# An antibody interface on a BIG2 domain

An isoleucine on a strand of the target offers its hydrophobic side chain to all three heavy-chain loops of an antibody Fv. The target is a BIG2 domain-containing protein from Candidatus Marinimicrobia.

Target sequence: MKRLHSYILLCLFSFFAACDDKVEVSSLSRIQLVSAESILRPNQTTFFYARGYDKDGNRLDKIDVEWSSSDPNIADISSSGEVIAMIEGATEISASSNGISASKEIAVSNTRRKILSEMFTSST

Starting design: VH: QVQLQQSGAELVKPGASVKISCKASGYYFIFFYMNWVKQRPGKGLEWIGQIFPFNDNINYNGKFKGKATLTADKSSSTAYMQFSSLTSEDSAVYFCARSRLSKKHGMDYWGQGTTLTVSS VL: DIQMTQTTSSLSASLGDRVSISCRASQDISKHLNWYQQKPDGTVKLLIHYASKLRSGVPSRFSGSGFGTDYSLTITNLEQEDIATYFCQQDSSLPLTFGAGTKLEIK

Computed backbone of the complex, before any changes:
């Protein structure tokens, strides 16, 4: 067996007996943040999701991230990725895992502007 | 300025119930956890649980499930902790303390403590 | 549950001294470690959060360090007002847990 955890792949169907449930050690290289909203009113909530990719650009099935806000007085985020908008302003929502991080700005506005979530893509 | 003002000392008999209050001022009450912490003489600090008044989400220490009940009144910015079926083991000082929704910030403001004495 | 261990229950030192108080977690808490001061009158204050971040208004003679399972609080130039009990506490996972405390006395 070569490359310890990097080669622990699901075996070909004829070799399943040689494999076990050991998790492949993959290198998280990039995090992408996805949210439905990036402009919120006070007391509004939205969810952020984190997508992980390896160095080859393959999407990883699951990553554990630590969420944070650069100014939690403006908006804060739970460990499950729920953002709560608090007071008017702008803040950065960040996710980090194993030294890899990503951030996305959100705004909290008192005005009753339309939320243009379809104009904001998580990939931009 | 942030202040957490707790209700006064309680002297109660075994088997009774008690409700301790923590009135918050100087910040947006609903956007912070309110934590409750027990301290017995010569013992360390024990976390009882926390309530997030925004959505009434409650996390209990399993040791206190069924013993303590946490509530919050948004209109008065007051958190409550109720004990039932009190015993001498419940004699302690009880603190409320706020913390943020996200980690990395600690319990940054504490109430003055409420002494509960269960006379056996 | 994550157990927090402060092996030193009490510590005597002189004014102007430097002391360090140790705290060990039963598992990696990734710097999710806070330090509190409880004065003799029972009042509790946050000193340090996230292992090393000094709370605003706390004197710079207080500092925190550590990672993984091993953490410490250091106090330099001890002053009379530093007579207190010091608790570590983890917020890596629920339930939140405290060390047993280290009582600091000034000779």
């Amino acid at each position: 067996m070569k490359r310890l955890h990097s080669y622990i792949l699901l075996c070909l169907f004829s070799f399943f007996a040689a494999c076990d449930d050991k998790v492949e050690v993959s290198s998280l290289s990039r995090i992408q943040l996805v949210s439905a909203e990036s402009i919120l009113r006070p007391n509004q909530t939205t969810f952020f999701y984190a997508r992980g990719y390896d160095k080859d650009g393959n999407r990883l099935d699951k990553i554990d991230v630590e969420w944070s806000s650069s100014d939690p007085n403006i908006a804060d985020i739970s460990s499950s990725g729920e953002v709560i908008a608090m007071i008017e302003g702008a803040t950065e929502i960040s996710a980090s895992s194993n030294g890899i991080s990503a951030s996305k700005e959100i705004a909290v506005s008192n005005t009753r502007r339309k939320i243009l979530s379809e104009m904001f893509t998580s990939s931009t | 300025q942030v202040q957490l003002q707790q209700s006064g000392a309680e002297l109660v008999k075994p088997g009774a119930s008690v409700k301790i209050s923590c009135k918050a001022s100087g910040y947006y009450f609903i956007f912070f956890y309110m934590n409750w912490v027990k301290q017995r003489p010569g013992k360390g600090l024990e976390w009882i649980g926390q309530i997030f008044p925004f959505n009434d989400n409650i996390n209990y220490n399993g040791k206190f499930k069924g013993k303590a009940t946490l509530t919050a009144d948004k209109s008065s910015s007051t958190a409550y902790m109720q004990f039932s079926s009190l015993t001498s083991e419940d004699s302690a000082v009880y603190f409320c303390a706020r913390s943020r929704l996200s980690k990395k910030h600690g319990m940054d403001y504490w109430g003055q403590g409420t002494t509960l004495t269960v006379s056996s | 549950d994550i157990q927090m261990t402060q092996t030193t229950s009490s510590l005597s030192a002189s004014l102007g001294d430097r002391v360090s108080i140790s705290c060990r977690a039963s598992q990696d808490i990734s710097k999710h470690l806070n330090w509190y001061q409880q004065k003799p009158d029972g009042t509790v204050k946050l000193l340090i959060h996230y292992a090393s971040k000094l709370r605003s208004g706390v004197p710079s003679r207080f500092s925190g360090s550590g990672f993984g399972t091993d953490y410490s609080l250091t106090i330099t130039n001890l002053e009379q007002e530093d007579i207190a009990t010091y608790f570590c506490q983890q917020d890596s996972s629920l339930p939140l847990t405290f060390g047993a405390g280290t009582k600091l006395e000034i000779k």

All structures and binding effects here are computed estimates, with no experimental test behind them. Numbering is sequential along each chain and follows no antibody scheme. Antibody residues are marked heavy or light.

That isoleucine is target I84, and heavy F31, F52, F54 and L101 all rest against it at the start. Around it lie nonpolar target residues (P72, M86, I87), polar ones (N43, T45, N73, S78) and acidic ones (E66, D76, E82). Each trial mutates the running best and is compared with it.

## The strands around target I84 and D76

Trial 1 combines heavy F54Q and heavy S102R, and the modelled interface deteriorates sharply. Heavy F54, in CDR-H2, lies against target N43, T45 and I84. Heavy S102, in CDR-H3, hydrogen-bonds to target D76 through both backbone and side chain. The variant cannot be placed reliably, so its contacts are unknown. Glutamine may cover the isoleucine poorly, and arginine, despite its complementary charge, may be too long for the serine's place.

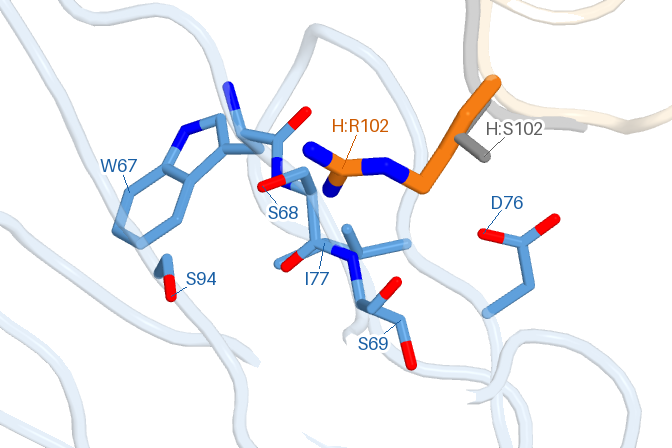
Heavy S102R is overlaid on the earlier pose near target S68, D76 and I77, with the old side chain gray, the new one orange and target residues blue. The close-ups each come from a single predicted structure, whose polar contacts are dashed; the description keeps to bonds found in a majority of the models.

Trial 2 introduces heavy F31Y and heavy L101Y, a pair predicted to be beneficial. In CDR-H1, heavy F31 touches target I84 and M86. Its replacement lies against target N43 and M86, hydrogen-bonding to the former and to the backbone of the latter. In CDR-H3, heavy Y101 keeps the leucine's packing against target D76, I77, S78 and I84, loses a backbone hydrogen bond to D76 and gains a hydrogen bond to E82.

Tyrosine plausibly suits both places because its ring covers surface while its hydroxyl reaches a polar neighbour, though neither mutation can be credited alone. This design becomes the running best.

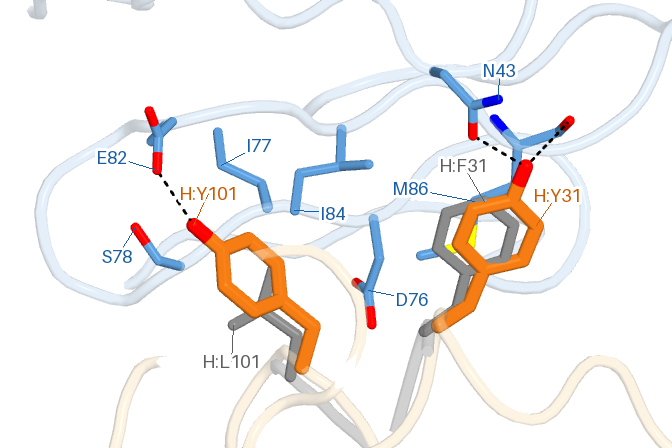
Heavy F31Y and L101Y are shown among target N43, D76, E82, I84 and M86.

Trial 3 makes heavy R100G and heavy Y101F. Together they are predicted to be severely damaging. Heavy R100 leans on P72 and hydrogen-bonds to N73 in a target loop. Glycine removes that side chain and may loosen CDR-H3, while phenylalanine lacks the hydroxyl that reaches target E82. No dependable pose emerges. The starting leucine also lacks that hydroxyl, so its loss is unlikely to be the whole explanation.

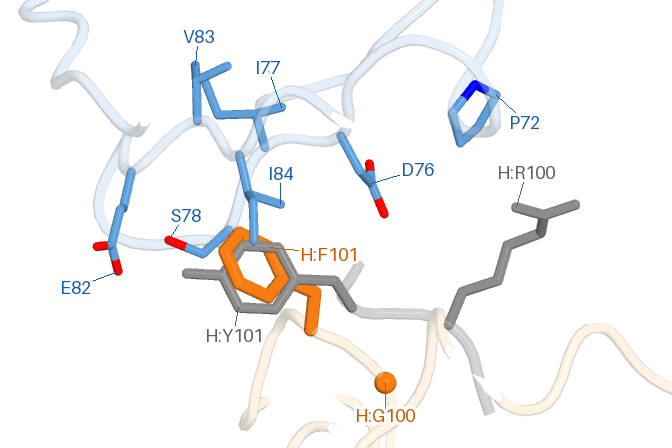
Heavy R100G and Y101F appear with target P72, D76, E82 and I84.

## CDR-H1 and the other contacting loops

Trial 4 pairs heavy Y31A with light H32E and is predicted to be very harmful. Alanine is too short to reproduce the tyrosine's contacts with target N43 and M86. Light H32, in CDR-L1, hydrogen-bonds to target E66, so glutamate there could bring two negative charges together. Either effect might explain why the variant has no settled position on the target.

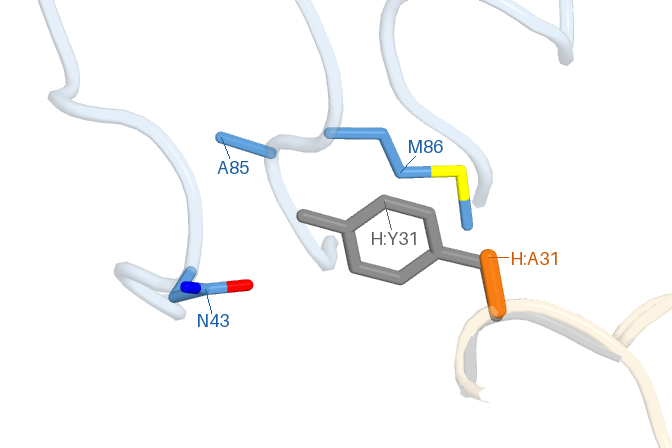
Heavy Y31A is superimposed on the earlier pose beside target N43, A85 and M86.

With heavy Y31D and heavy F52V in trial 5, the modelled interface deteriorates greatly. Aspartate puts a short, charged group where the tyrosine covers target M86. Valine is hydrophobic, but may fall short of target I84, which heavy F52 reaches from CDR-H2. These inferences rest on the old contacts, as the new arrangement is uncertain.

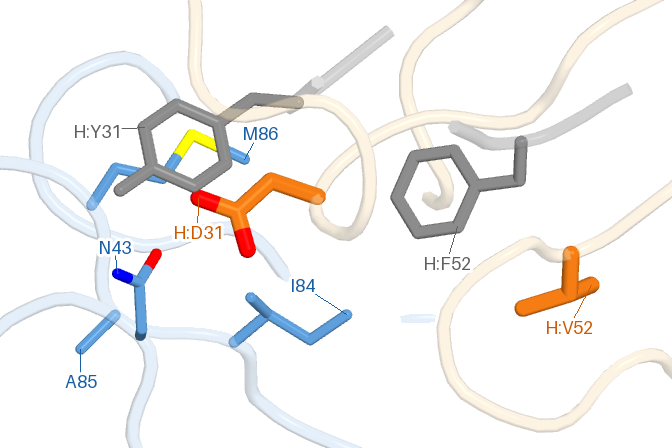
Heavy Y31D and F52V are drawn with target N43, I84, A85 and M86.

Trial 6 brings heavy Y28R and heavy Y31H, and the combination is predicted to be neutral. Heavy R28 rests on target I87 as the tyrosine does, perhaps using the nonpolar stem of its side chain. Heavy H31 keeps a hydrogen bond to target N43 and contact with M86, but gives up packing against N43 and the bond to the M86 backbone. A smaller polar ring thus seems able to do much of the tyrosine's work. The running best remains the design from trial 2.

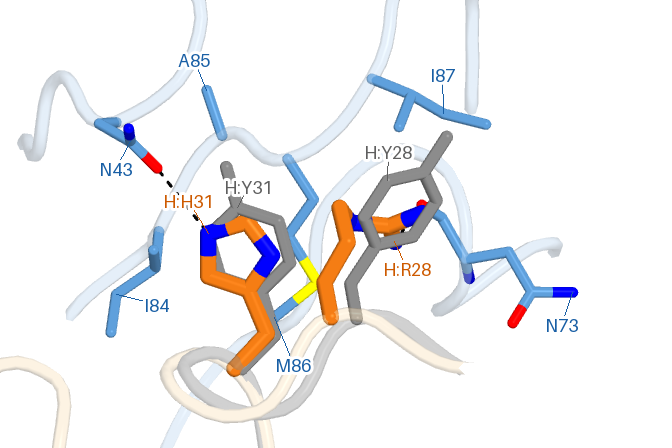
Heavy Y28R and Y31H are seen near target N43, M86 and I87.

## The hydrophobic patch and its acidic neighbours

Trial 7 tests heavy F54Y with heavy K104H. The pair is predicted to be strongly deleterious. In the running best, heavy K104 of CDR-H3 forms a salt bridge with target E66, which a shorter, mostly uncharged histidine would struggle to keep. Heavy Y54 retains a ring for target N43, T45 and I84, but must also accommodate a hydroxyl. Without a trustworthy pose, it is unclear whether lost charge or added bulk matters more.

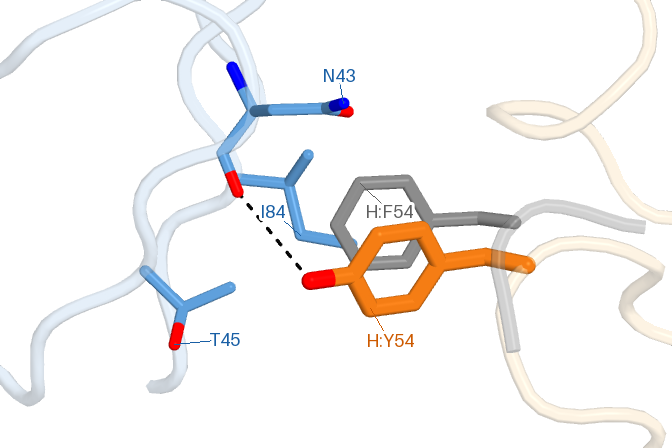
Heavy F54Y is shown beside target N43, T45 and I84.

Heavy Y101D and heavy K104R, in trial 8, are predicted to be highly damaging. Aspartate removes the ring that spans target D76, I77, S78 and I84, and brings negative charge near target D76 and E82. Arginine keeps the charge needed for a salt bridge with target E66, though with different geometry. Chemistry makes the aspartate the likelier cause, but the mutations are not tested apart and the new contacts are unresolved.

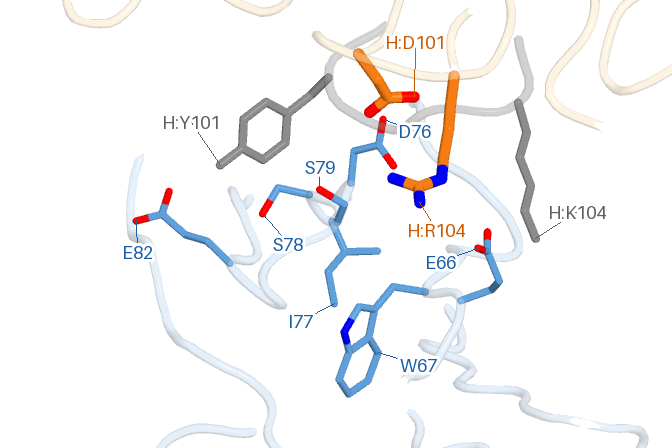
Heavy Y101D and K104R are laid over the earlier pose near target E66, D76, S78 and E82.

In trial 9, heavy Y31V accompanies heavy F54N, and the modelled interface deteriorates severely. The original rings both touch target N43, and between them cover target T45, I84 and M86. Valine cannot make the tyrosine's side-chain hydrogen bonds, and asparagine offers little nonpolar surface. Shrinking both probably leaves this patch poorly covered, and no convincing pose is found.

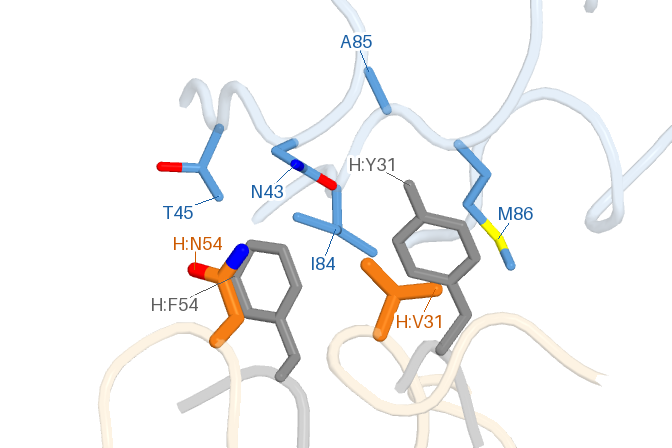
Heavy Y31V and F54N appear alongside target N43, T45, I84 and M86.

Trial 10 joins heavy F52T to heavy S102R, a change predicted to be very harmful. Threonine removes a ring from target I84, while arginine replaces the small hydrogen-bonding partner of target D76. The variant's placement is unreliable. Arginine here gives the same outcome as in trial 1, but both trials also remove a CDR-H2 phenylalanine, so its own effect remains open.

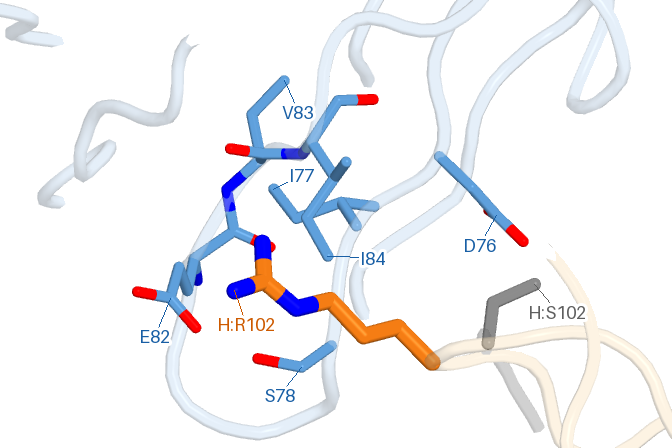
Heavy S102R is set onto the earlier pose with target D76, I77, S78 and I84.

Trial 11 substitutes heavy Y31L and heavy Y101K and is predicted to be strongly deleterious. Leucine could touch target M86, but its side chain cannot hydrogen-bond to that residue's backbone or to target N43. Lysine might pair with target E82, yet offers no broad face for target I77, S78 and I84. No clear pose results, which suggests that hydrophobicity and charge are insufficient without a suitable shape.

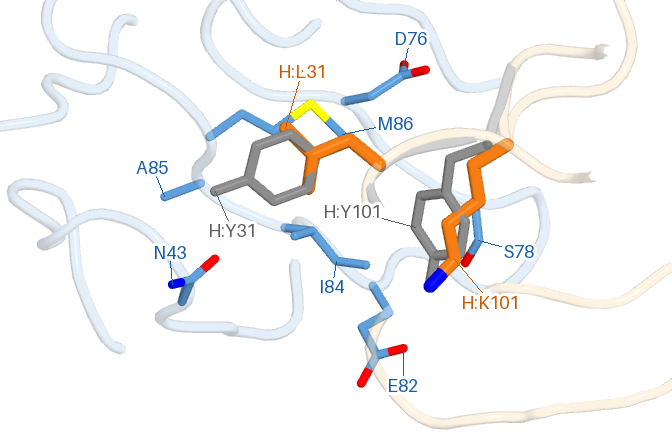
Heavy Y31L and Y101K are overlaid on the earlier pose among target N43, D76, E82, I84 and M86.

## CDR-H3, from target P72 to E82

Trial 12 carries heavy F54S and heavy R100Q. The modelled interface deteriorates by a wide margin. Serine is probably too small to replace the ring against target N43, T45 and I84. Glutamine could in principle touch target P72 and hydrogen-bond to N73 as arginine does, but the structure is too uncertain to show whether it does.

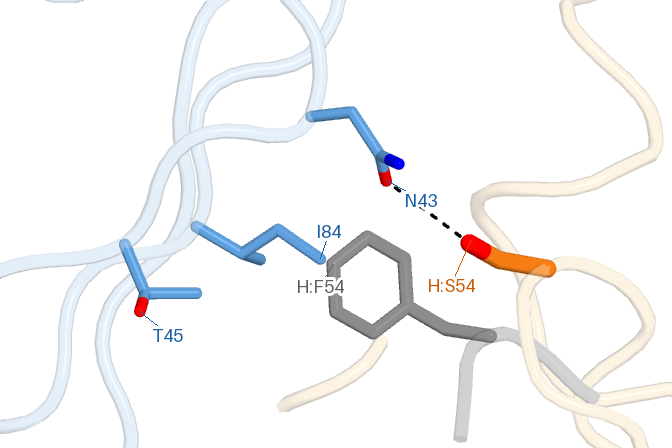
Heavy F54S is drawn next to target N43, T45 and I84.

Trial 13 makes heavy Y28I and heavy R100F, which together are predicted to be advantageous. Heavy I28 only grazes target I87, where the tyrosine rests against it. Heavy F100 keeps contact with target P72 and gives up the arginine's hydrogen bond to N73. These contacts alone do not explain the gain. Aromatic rings often stack well on proline, which may contribute, but neither mutation is isolated.

This design becomes the running best. In it, the backbone of heavy Y101 also hydrogen-bonds to target D76.

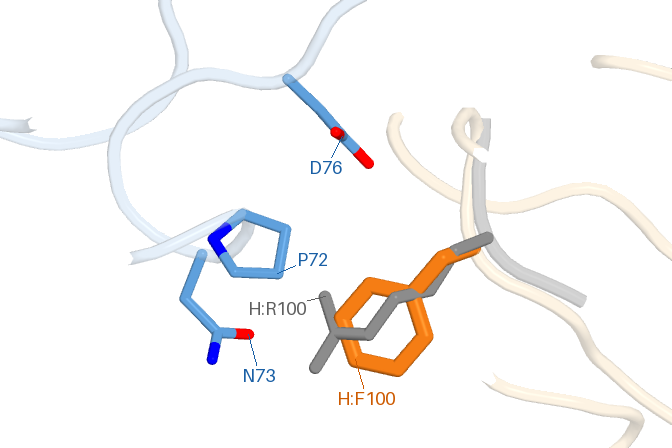
Heavy R100F is shown with target P72, N73 and D76.

Heavy Y31A and heavy Y101K, in trial 14, are predicted to be severely damaging. One lost tyrosine engages target N43 and M86, while the other covers target D76, I77, S78 and I84 and hydrogen-bonds to E82. The variant has no well-defined pose, so the remaining contacts apparently cannot make up for both substitutions.

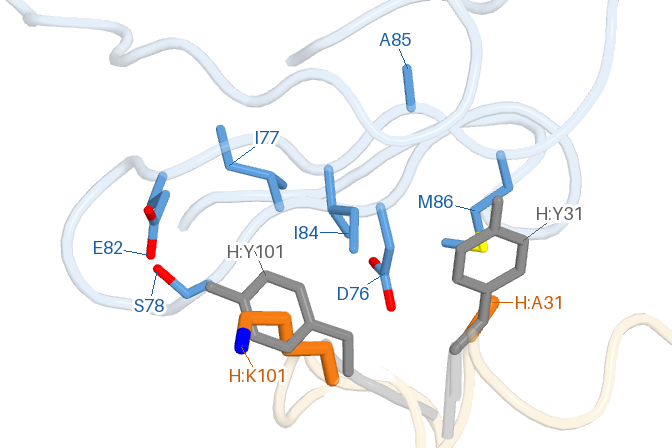
Heavy Y31A and Y101K are seen with target D76, E82, I84 and M86.

Trial 15 combines heavy Y101F and heavy S102H, and the modelled interface deteriorates steeply. Phenylalanine keeps the ring but cannot hydrogen-bond to target E82. Histidine may crowd the spot where serine holds target D76 through backbone and side chain. The new contacts cannot be established, and as in trial 3, the cost of losing the tyrosine hydroxyl is entangled with a neighbouring mutation.

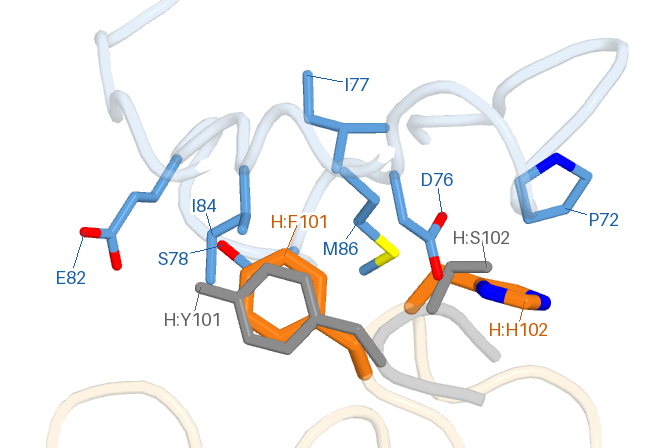
Heavy Y101F and S102H appear near target D76, I77, S78, E82 and I84.

## The whole interface

The best design overall comes from trial 13. It carries heavy Y28I, F31Y, R100F and L101Y, and its interface is confidently modelled and predicted to improve on the start.

Final design: VH: QVQLQQSGAELVKPGASVKISCKASGYIFIYFYMNWVKQRPGKGLEWIGQIFPFNDNINYNGKFKGKATLTADKSSSTAYMQFSSLTSEDSAVYFCARSFYSKKHGMDYWGQGTTLTVSS VL: DIQMTQTTSSLSASLGDRVSISCRASQDISKHLNWYQQKPDGTVKLLIHYASKLRSGVPSRFSGSGFGTDYSLTITNLEQEDIATYFCQQDSSLPLTFGAGTKLEIK

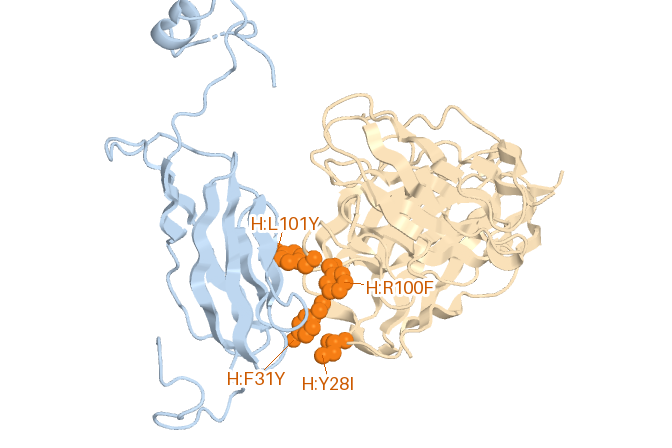
The final complex shows the target in pale blue, the antibody in pale orange and the side chains that differ from the start as orange spheres.

The predictions favor aromatic cover around target I84, with hydrogen bonds at its edges. Heavy 31 suits a polar ring facing target N43 and M86: tyrosine, with histidine tolerated in the pairing tried. Heavy 101 suits tyrosine, which covers target I84 and reaches E82. Phenylalanines at heavy 52 and 54 complete that patch, and another at heavy 100 meets target P72.

At the acidic residues, the favored arrangement keeps a small hydrogen-bonding serine at heavy 102 for target D76, with heavy K104 and light H32 supplying a salt bridge and a hydrogen bond to target E66. Heavy 28 appears permissive.

The predictions disfavor small or aliphatic residues at heavy 31, charges at heavy 101, bulky residues at heavy 102, and replacement of the CDR-H2 phenylalanines or the partners of target E66. Because every mutation comes with a second one, each of these single-position preferences remains an inference.